Mutating a nanobody against a staphylococcal HeH/LEM domain-containing protein

The surface this nanobody covered was made of short strands, their adjoining loops and one side of a nearby helix. It offered exposed backbone for hydrogen bonding, along with a mix of nonpolar and charged side chains. The target was a HeH/LEM domain-containing protein from Staphylococcus, possibly just one domain of it. All structures and outcomes here were computed, and none was confirmed by experiment.

Target sequence: MSEYIAKANILFDGAVYFTGETLHLTDADASRIKRYIEPINKKTKQPQPQPTKVDYNELTTSELKKLVEERNLDVVATGKNGSPIKADYVKALEQSDE

Starting nanobody: QVQLVESGGGLVQAGGSLRLACIASGRLDEFYLVAWFRQAPGKEREFVAAILNKKDSTYYGESVKGRFTISRDNAKNTVYLQMNRLKPEDTAVYFCAADQDEYYGLVVLEEMEFWGQGTQVTVSS

Co-folded model of the target and the binder:
Amino acid sequence: MSEYIAKANILFDGAVYFTGETLHLTDADASRIKRYIEPINKKTKQPQPQPTKVDYNELTTSELKKLVEERNLDVVATGKNGSPIKADYVKALEQSDE
Amino acid sequence: QVQLVESGGGLVQAGGSLRLACIASGRLDEFYLVAWFRQAPGKEREFVAAILNKKDSTYYGESVKGRFTISRDNAKNTVYLQMNRLKPEDTAVYFCAADQDEYYGLVVLEEMEFWGQGTQVTVSS
Repeated sequence: MSEYIAKANILFDGAVYFTGETLHLTDADASRIKRYIEPINKKTKQPQPQPTKVDYNELTTSELKKLVEERNLDVVATGKNGSPIKADYVKALEQSDE
Repeated sequence: QVQLVESGGGLVQAGGSLRLACIASGRLDEFYLVAWFRQAPGKEREFVAAILNKKDSTYYGESVKGRFTISRDNAKNTVYLQMNRLKPEDTAVYFCAADQDEYYGLVVLEEMEFWGQGTQVTVSS
């Protein structure tokens, strides 16, 4: 179960949770009322969630490399000794989306 | 088809009392939940009170807690809202709402299954 803030008045498990109150929901229950809840921030570093539009600069180099490999893209390396850097992966993905 | 009818609204002076009634066309004891909402002109609909069938548990919005009492009379097939120490800010159209199904124990109160037409309450200063 995860913690959420109610954005509406919600009856759950025999109790009413008012707007602004915290409730604990399974992932299944949360998905059914996603419009009426907001996840509570987890402690410490969390990467930005994946946006509706893909912003490749927010992905890790590992994730970018996976996308490039899945799409069979050519990456022009600009790093030292011919090694690709994060920006090279981002550029290749952005060009493929054009 | 379930229908809800509110009654008991009217004009009352500040400090006064009214009792609203919500009467269902079906059996009231088969509703999991009955609630009252209100809406003043130009404002969003506000939760007022709810009563659950299973435990007779009651819940109140912060602005009415201690002044309003929700109750159920299954013999009369009616849910009541007793409103005491009324203030001009309580002026609104009051709606009864109900839901027959506690599907997976989860109901969003603003999305209740059945709604009445509303009854006007006006509190003069």

Numbering runs straight along each chain, with no antibody scheme. In the starting model, the binder's CDR3 ran alongside the target, pairing backbone to backbone with target Asn9, Leu11 and Asp13 while its side chains reached the helix. CDR1, CDR2 and framework Phe47 covered more of the strand region. Every mutation below was in the binder, and each round started from the best design so far.

Round 1. Benchmarked against the starting design, Leu106→Met/Leu109→Thr/Glu111→Phe ranked far lower for predicted binding, and the model could not place it reliably. Leu106 had nestled against target Phe12, Asp29 and Ile33, Leu109 against Asn9 and Val16, and Glu111 had hydrogen-bonded to Tyr36. Thr offers less nonpolar surface and Phe cannot make that bond, but the blame could not be divided.

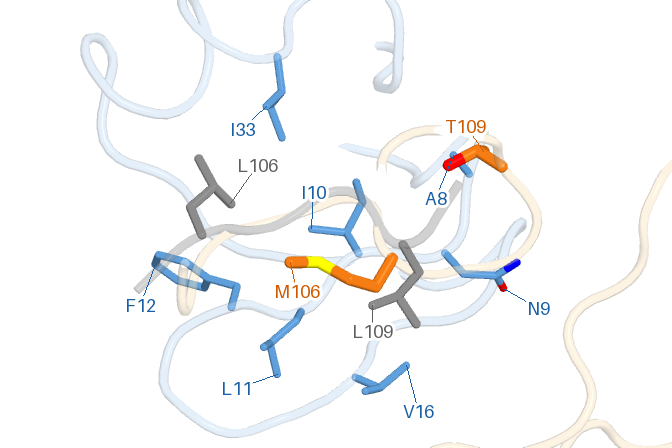
Leu106→Met/Leu109→Thr laid onto the earlier pose near target Asn9, Phe12, Val16 and Ile33, with old side chains gray, new ones orange and target residues blue. Only one of the repeated predictions is pictured each time, with dashes for its possible hydrogen bonds; only those that persist from model to model count as bonds in the text.

Round 2. The Leu33→Val/Val107→Leu variant, modelled with the target, appeared to be a stronger binder. In CDR1, Val33 settled against target Leu11, which Leu33 had only grazed. In CDR3, Leu107 kept both the backbone hydrogen bond and the side-chain contact with that same leucine. The pair probably fitted around it more snugly, and both mutations were carried forward.

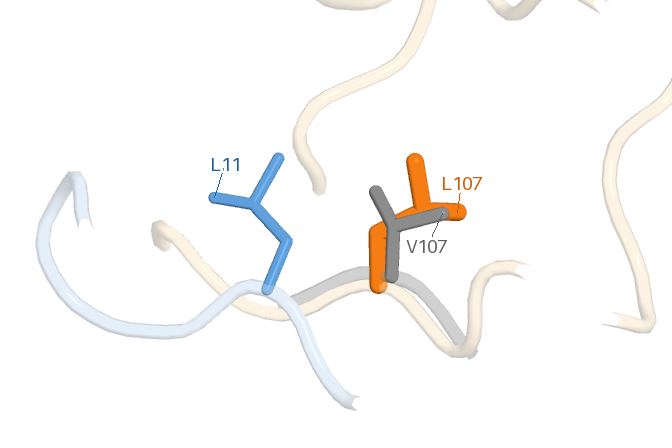
Val107→Leu beside target Leu11, with the old binder laid onto the new pose.

Round 3. Once Leu52→Asn/Tyr59→Ile was made, the predicted interaction weakened. Polar Asn52 gave up the contact with target Leu11. Ile59 reached only Val16, where the tyrosine ring had spanned Ala15, Val16 and Phe18. Binder Phe47 also lost touch with target Asn9, and a new contact between binder Leu109 and Leu11 evidently did not compensate.

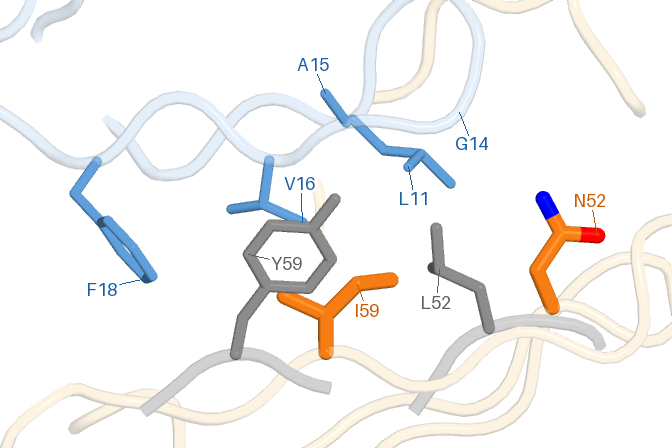
Leu52→Asn/Tyr59→Ile with target Leu11, Ala15, Val16 and Phe18.

Round 4. Against the best design so far, Leu52→His/Glu110→Tyr ranked far lower for predicted binding, with no dependable docking. Glu110 had lain against target Ala8 and Asn9, hydrogen-bonding to both the backbone and side chain of Asn9. A bulky tyrosine is unlikely to reproduce that arrangement, and His52 put a polar ring where leucine had met target Leu11.

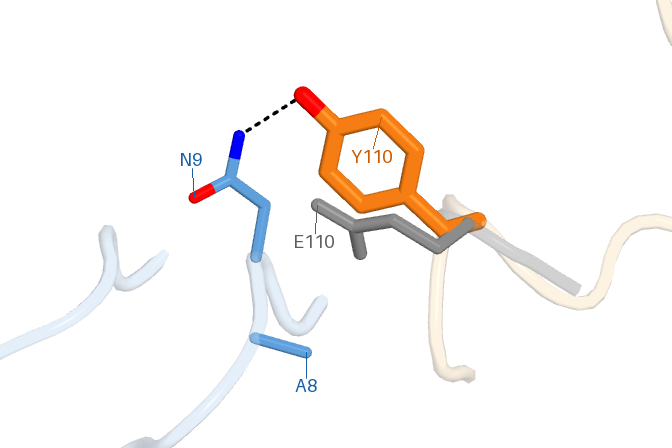
Glu110→Tyr beside target Ala8 and Asn9.

Round 5. Modelled in complex, Tyr59→Leu/Leu106→Arg looked like a much weaker binder, and its position on the target was uncertain. The aromatic ring over target Ala15, Val16 and Phe18 was gone. Arg106 might in principle pair with target Asp29, but it also brought a long, charged side chain to nonpolar Phe12 and Ile33, with the target's Arg32 nearby.

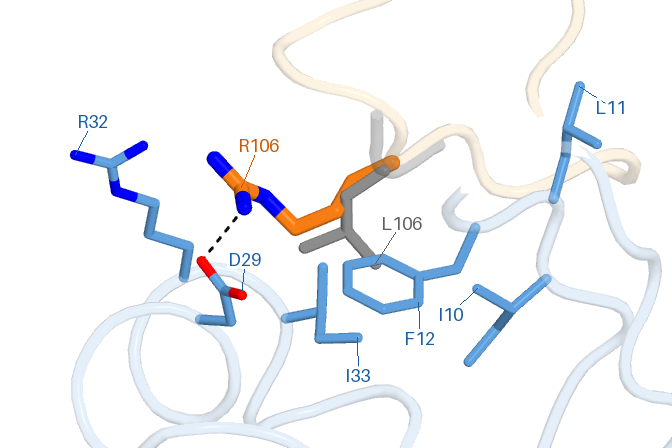
Leu106→Arg among target Phe12, Asp29, Arg32 and Ile33.

Round 6. With Glu102→Ile/Tyr103→Trp in place, predicted binding stayed about the same. Glu102 had only brushed target Gly14, whereas Ile102 reached Leu11. Trp103 lost the hydrogen bond that the Tyr103 backbone had made to the target's Arg32. The gain and loss may have cancelled, or neither mattered much, and the mutations were not kept.

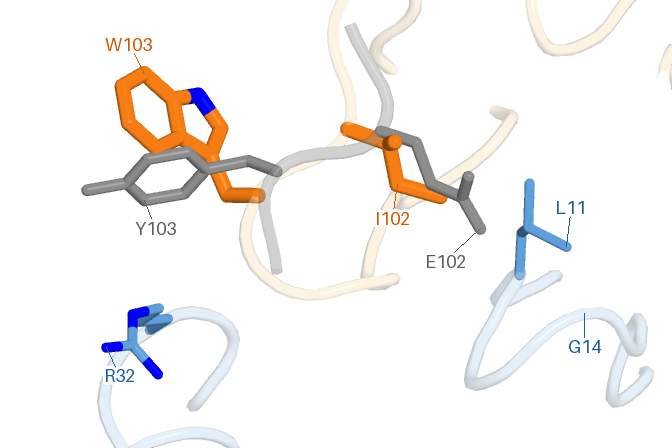
Glu102→Ile/Tyr103→Trp with target Leu11, Gly14 and Arg32.

Round 7. Val33→Leu/Leu52→Ile/Leu107→Phe ranked below the best design so far for predicted binding. All three positions faced target Leu11. Ile52 held its contact, but the restored Leu33 again only skimmed it, and Phe107 kept the backbone bond without the side-chain contact. Since every replacement was nonpolar, shape seemed to matter here as well as hydrophobicity.

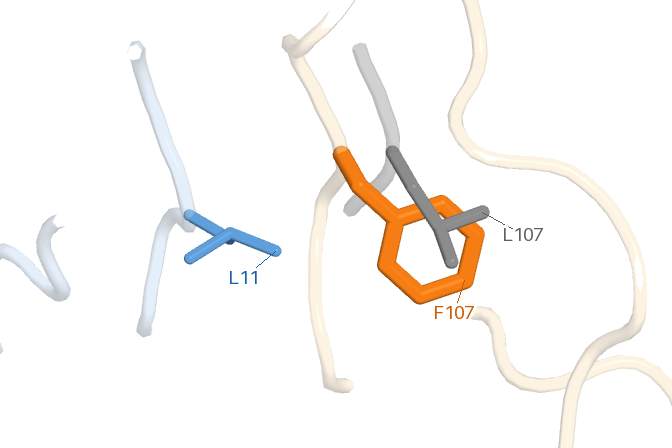
Leu107→Phe beside target Leu11, with the old binder laid onto the new pose.

Round 8. The Tyr103→Pro/Gly105→Pro/Leu107→Asn variant came out of modelling as a weaker binder. Pro103 lost the backbone bond to the target's Arg32, and Pro105 hovered near Leu11, Phe12 and Asp13 without glycine's backbone bond to Asp13. Asn107 preserved both kinds of contact with Leu11. Two prolines so close together may have constrained the loop awkwardly.

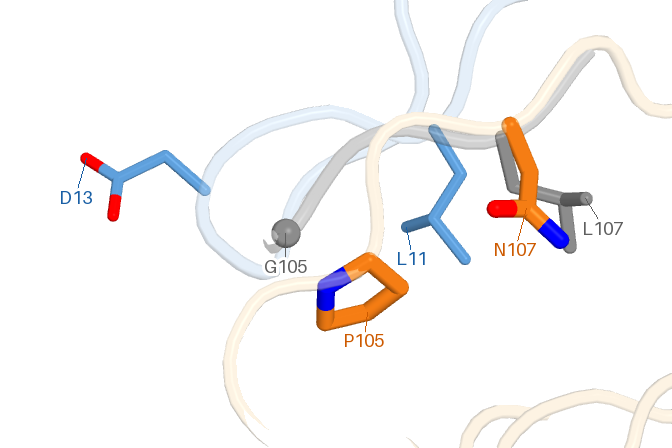
Gly105→Pro/Leu107→Asn with target Leu11 and Asp13.

Round 9. After Lys55→Ser/Asp99→Glu/Gly105→Ser, the computed interaction was essentially preserved. Positions 55 and 99 had no lasting contact with the target before or after. Ser105 made the same backbone bond to target Asp13 as glycine, so there was apparently room for a side chain. None of these was adopted.

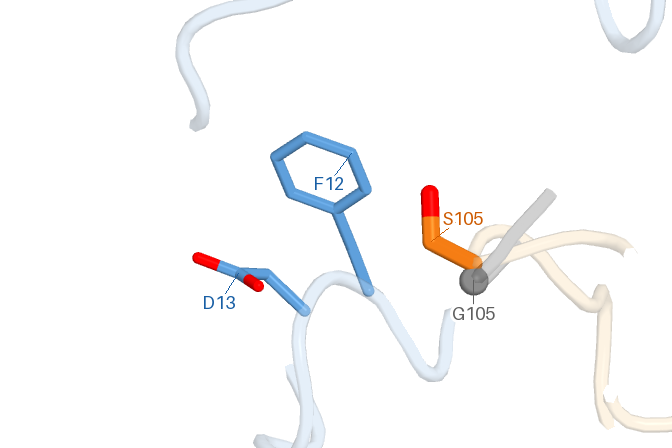
Gly105→Ser near target Phe12 and Asp13.

Round 10. Lys55→Ser/Glu102→Thr/Gly105→Pro ranked roughly level with the best design so far for predicted binding, and did not replace it. Ser55 stayed clear of the target, and Thr102 lost only a glancing contact with Gly14. This time Pro105 kept the backbone bond to target Asp13, suggesting that its loss in round 8 depended on the accompanying mutations.

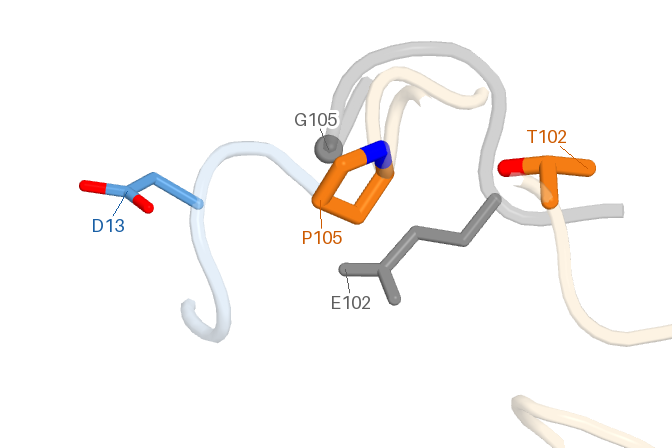
Gly105→Pro/Glu102→Thr with target Asp13, the old binder laid onto the new pose.

Round 11. In the modelled complex, Glu102→Tyr/Gly105→Trp/Leu107→Thr seemed little different as a binder, and it was set aside. Tyr102 found no stable partner, and even bulky Trp105 retained the backbone bond to target Asp13. Thr107 kept its backbone bond to Leu11 but lost the side-chain contact, so that contact appeared dispensable, at least in this combination.

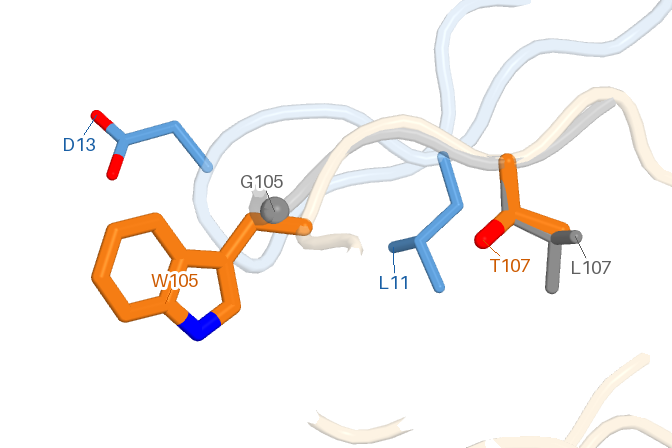
Gly105→Trp/Leu107→Thr with target Leu11 and Asp13.

Round 12. Once Gly105→Asn/Leu107→Trp/Val108→Thr was introduced, predicted binding fell sharply and no trustworthy pose emerged. Position 105 had already accepted varied side chains, which made the other two likelier suspects. Trp107 may have been too large beside target Leu11. Thr108 put a hydroxyl where a valine methyl had been, at a position facing target Ile33 and Tyr36.

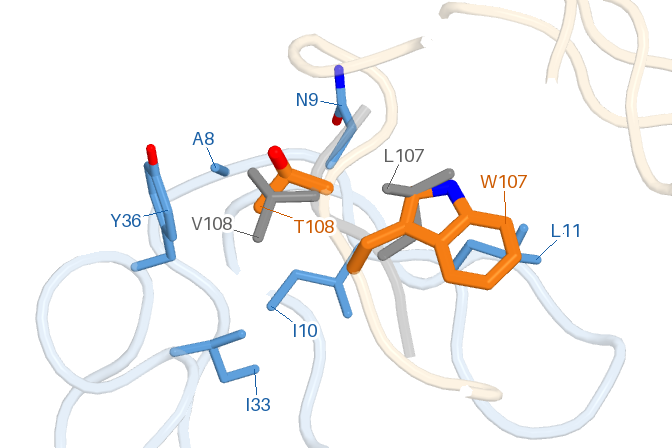
Leu107→Trp/Val108→Thr with target Leu11, Ile33 and Tyr36.

Round 13. Compared with the best design so far, Gly105→Ser/Glu110→Tyr ranked far lower for predicted binding and could not be docked with confidence. Ser105 had been tolerated in round 9, while Tyr110 had also featured in the steep drop of round 4. That pointed to the loss of Glu110's hydrogen bonds with target Asn9, or to crowding by the ring.

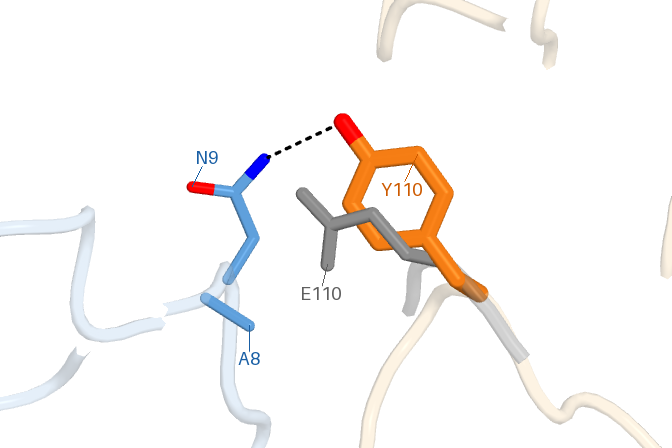
Glu110→Tyr next to target Ala8 and Asn9.

Round 14. Leu52→Thr/Leu106→Asp was modelled as a much weaker binder, with no well-defined placement. Asp106 brought a negative charge to a site lined by the target's own Asp29 and by nonpolar Phe12 and Ile33, so repulsion and the cost of shedding water were both plausible. Thr52 also offered target Leu11 less nonpolar surface.

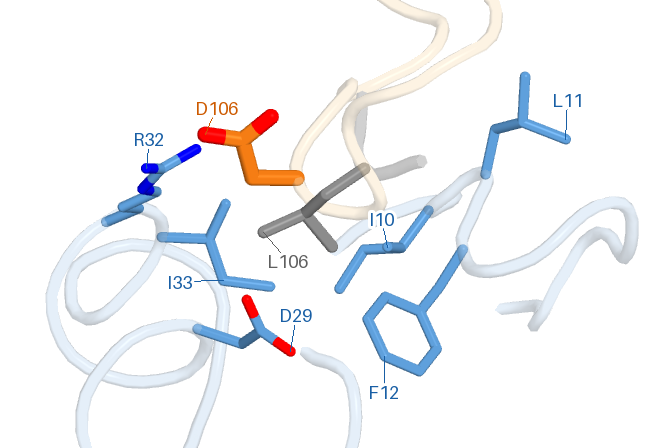
Leu106→Asp among target Phe12, Asp29, Arg32 and Ile33.

Round 15. With Leu52→Ala/Tyr59→Arg made, the predicted interaction was badly undermined and the binding mode became unclear. Alanine was probably too short to reach target Leu11, and arginine replaced a flat ring with a flexible, charged chain over Ala15, Val16 and Phe18. CDR3 was unchanged, which suggested that it needed support from CDR2.

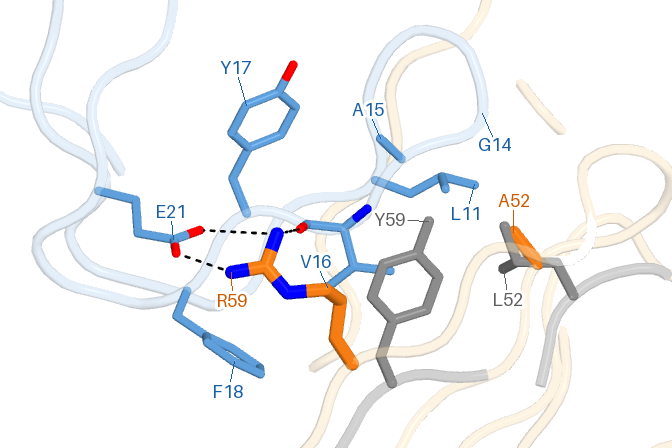
Leu52→Ala/Tyr59→Arg with target Leu11, Ala15, Val16 and Phe18.

Round 16. Benchmarked against the best design so far, Tyr32→Arg/Gly105→Asn/Leu106→Val ranked far higher for predicted binding. Binder Tyr32 had by now drifted off the target, whereas its replacement lay against Leu11, presumably through arginine's nonpolar stem. Asn105 traded the backbone bond to target Asp13 for contact with Phe12 and a hydrogen bond to Asp29. The smaller Val106 still touched Phe12, Asp29 and Ile33, and may have left room for its new neighbor. No variant separated these contributions, and all three mutations were carried forward.

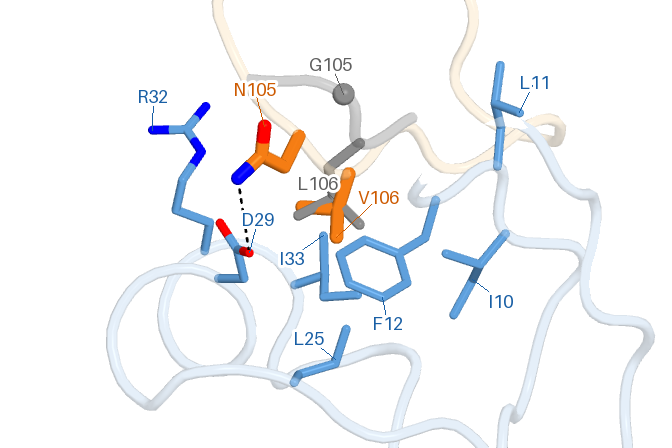
Gly105→Asn/Leu106→Val with target Phe12, Asp29 and Ile33.

Round 17. The Arg32→Asn/Glu111→Pro variant, modelled with the target, appeared far weaker than the new best design and had no reliable pose. Asn32 lacked arginine's reach toward target Leu11. Pro111 had no side-chain group to hydrogen-bond with target Tyr36, and it also restricted the backbone. As in round 1, Glu111 was lost alongside another contact, so its own share stayed uncertain.

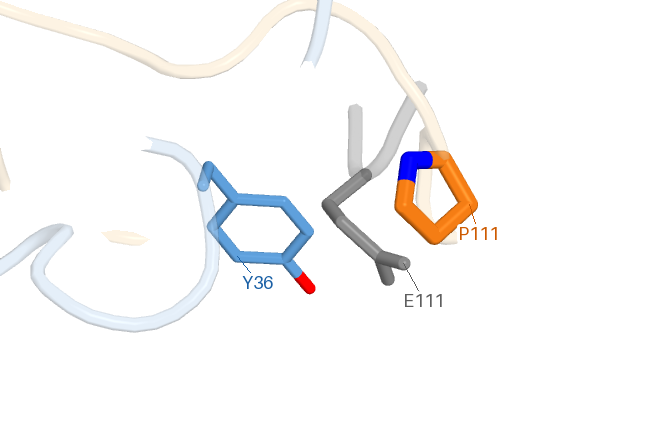
Glu111→Pro beside target Tyr36.

Round 18. After Arg32→Asn/Tyr59→Asn/Leu109→Glu, computed binding dropped steeply and the model could not settle on a complex. Binder Arg32 had touched target Leu11, Tyr59 had covered Ala15, Val16 and Phe18, and Leu109 had rested on Asn9 and Val16. Putting short polar or acidic side chains at all three probably stripped too much cover from this largely nonpolar face.

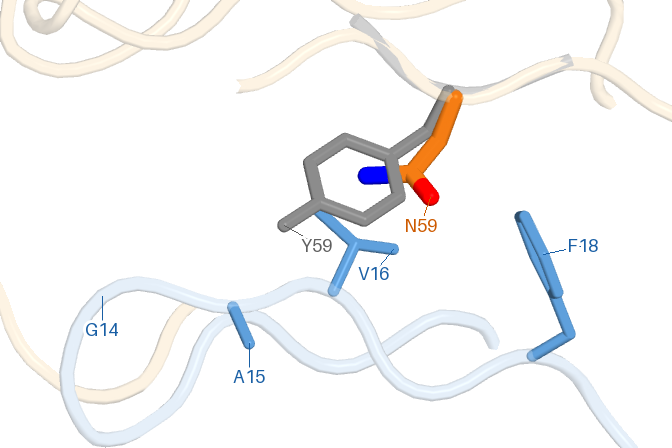
Tyr59→Asn laid onto the earlier pose near target Ala15, Val16 and Phe18.

The best design overall came from round 16 and carried Tyr32→Arg/Leu33→Val/Gly105→Asn/Leu106→Val/Val107→Leu. Its predicted binding was far better than the start's, though the modelled interface was only moderately confident.

Final nanobody: QVQLVESGGGLVQAGGSLRLACIASGRLDEFRVVAWFRQAPGKEREFVAAILNKKDSTYYGESVKGRFTISRDNAKNTVYLQMNRLKPEDTAVYFCAADQDEYYNVLVLEEMEFWGQGTQVTVSS

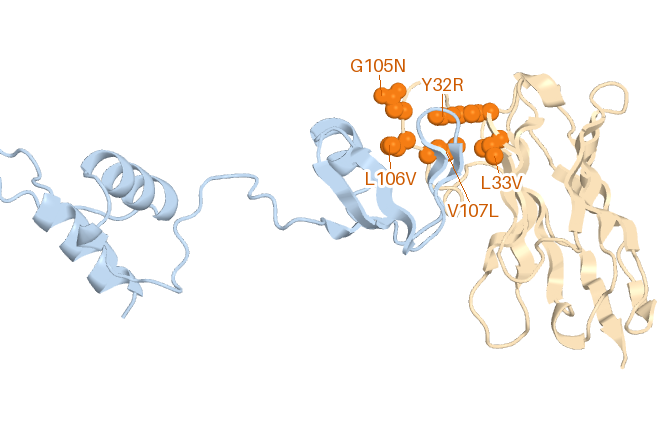
The whole final complex, with the target pale blue, the binder pale orange and side chains that differ from the start as orange spheres.

So what does this target want? Mutations always came in groups, so the preferences at single positions are inferences. The predictions favor a CDR3 that pairs its backbone with target Leu11 and Asn9 through binder positions 107 and 109. They favor surrounding target Leu11 with aliphatic surface from Val33, Leu52, Leu107 and the stem of binder Arg32, while Tyr59, Leu109 and Phe47 cover the stretch formed by target Asn9, Ala15, Val16 and Phe18.

On the helix side, the predictions favor compact, branched nonpolar residues at binder 106 and 108, facing target Phe12, Ile33 and Tyr36. Asn105, together with Val106 and binder Arg32, was the best combination seen, and binder Tyr104, never mutated, hydrogen-bonded to the target's Arg32. Glu110 and Glu111 are worth keeping for their hydrogen bonds to target Asn9 and Tyr36, while binder positions 55, 99 and 102 looked permissive. The predictions argue against charge at 106, small or polar residues at 52 and 109, large aromatics at 107 and 110, and giving up the ring at 59.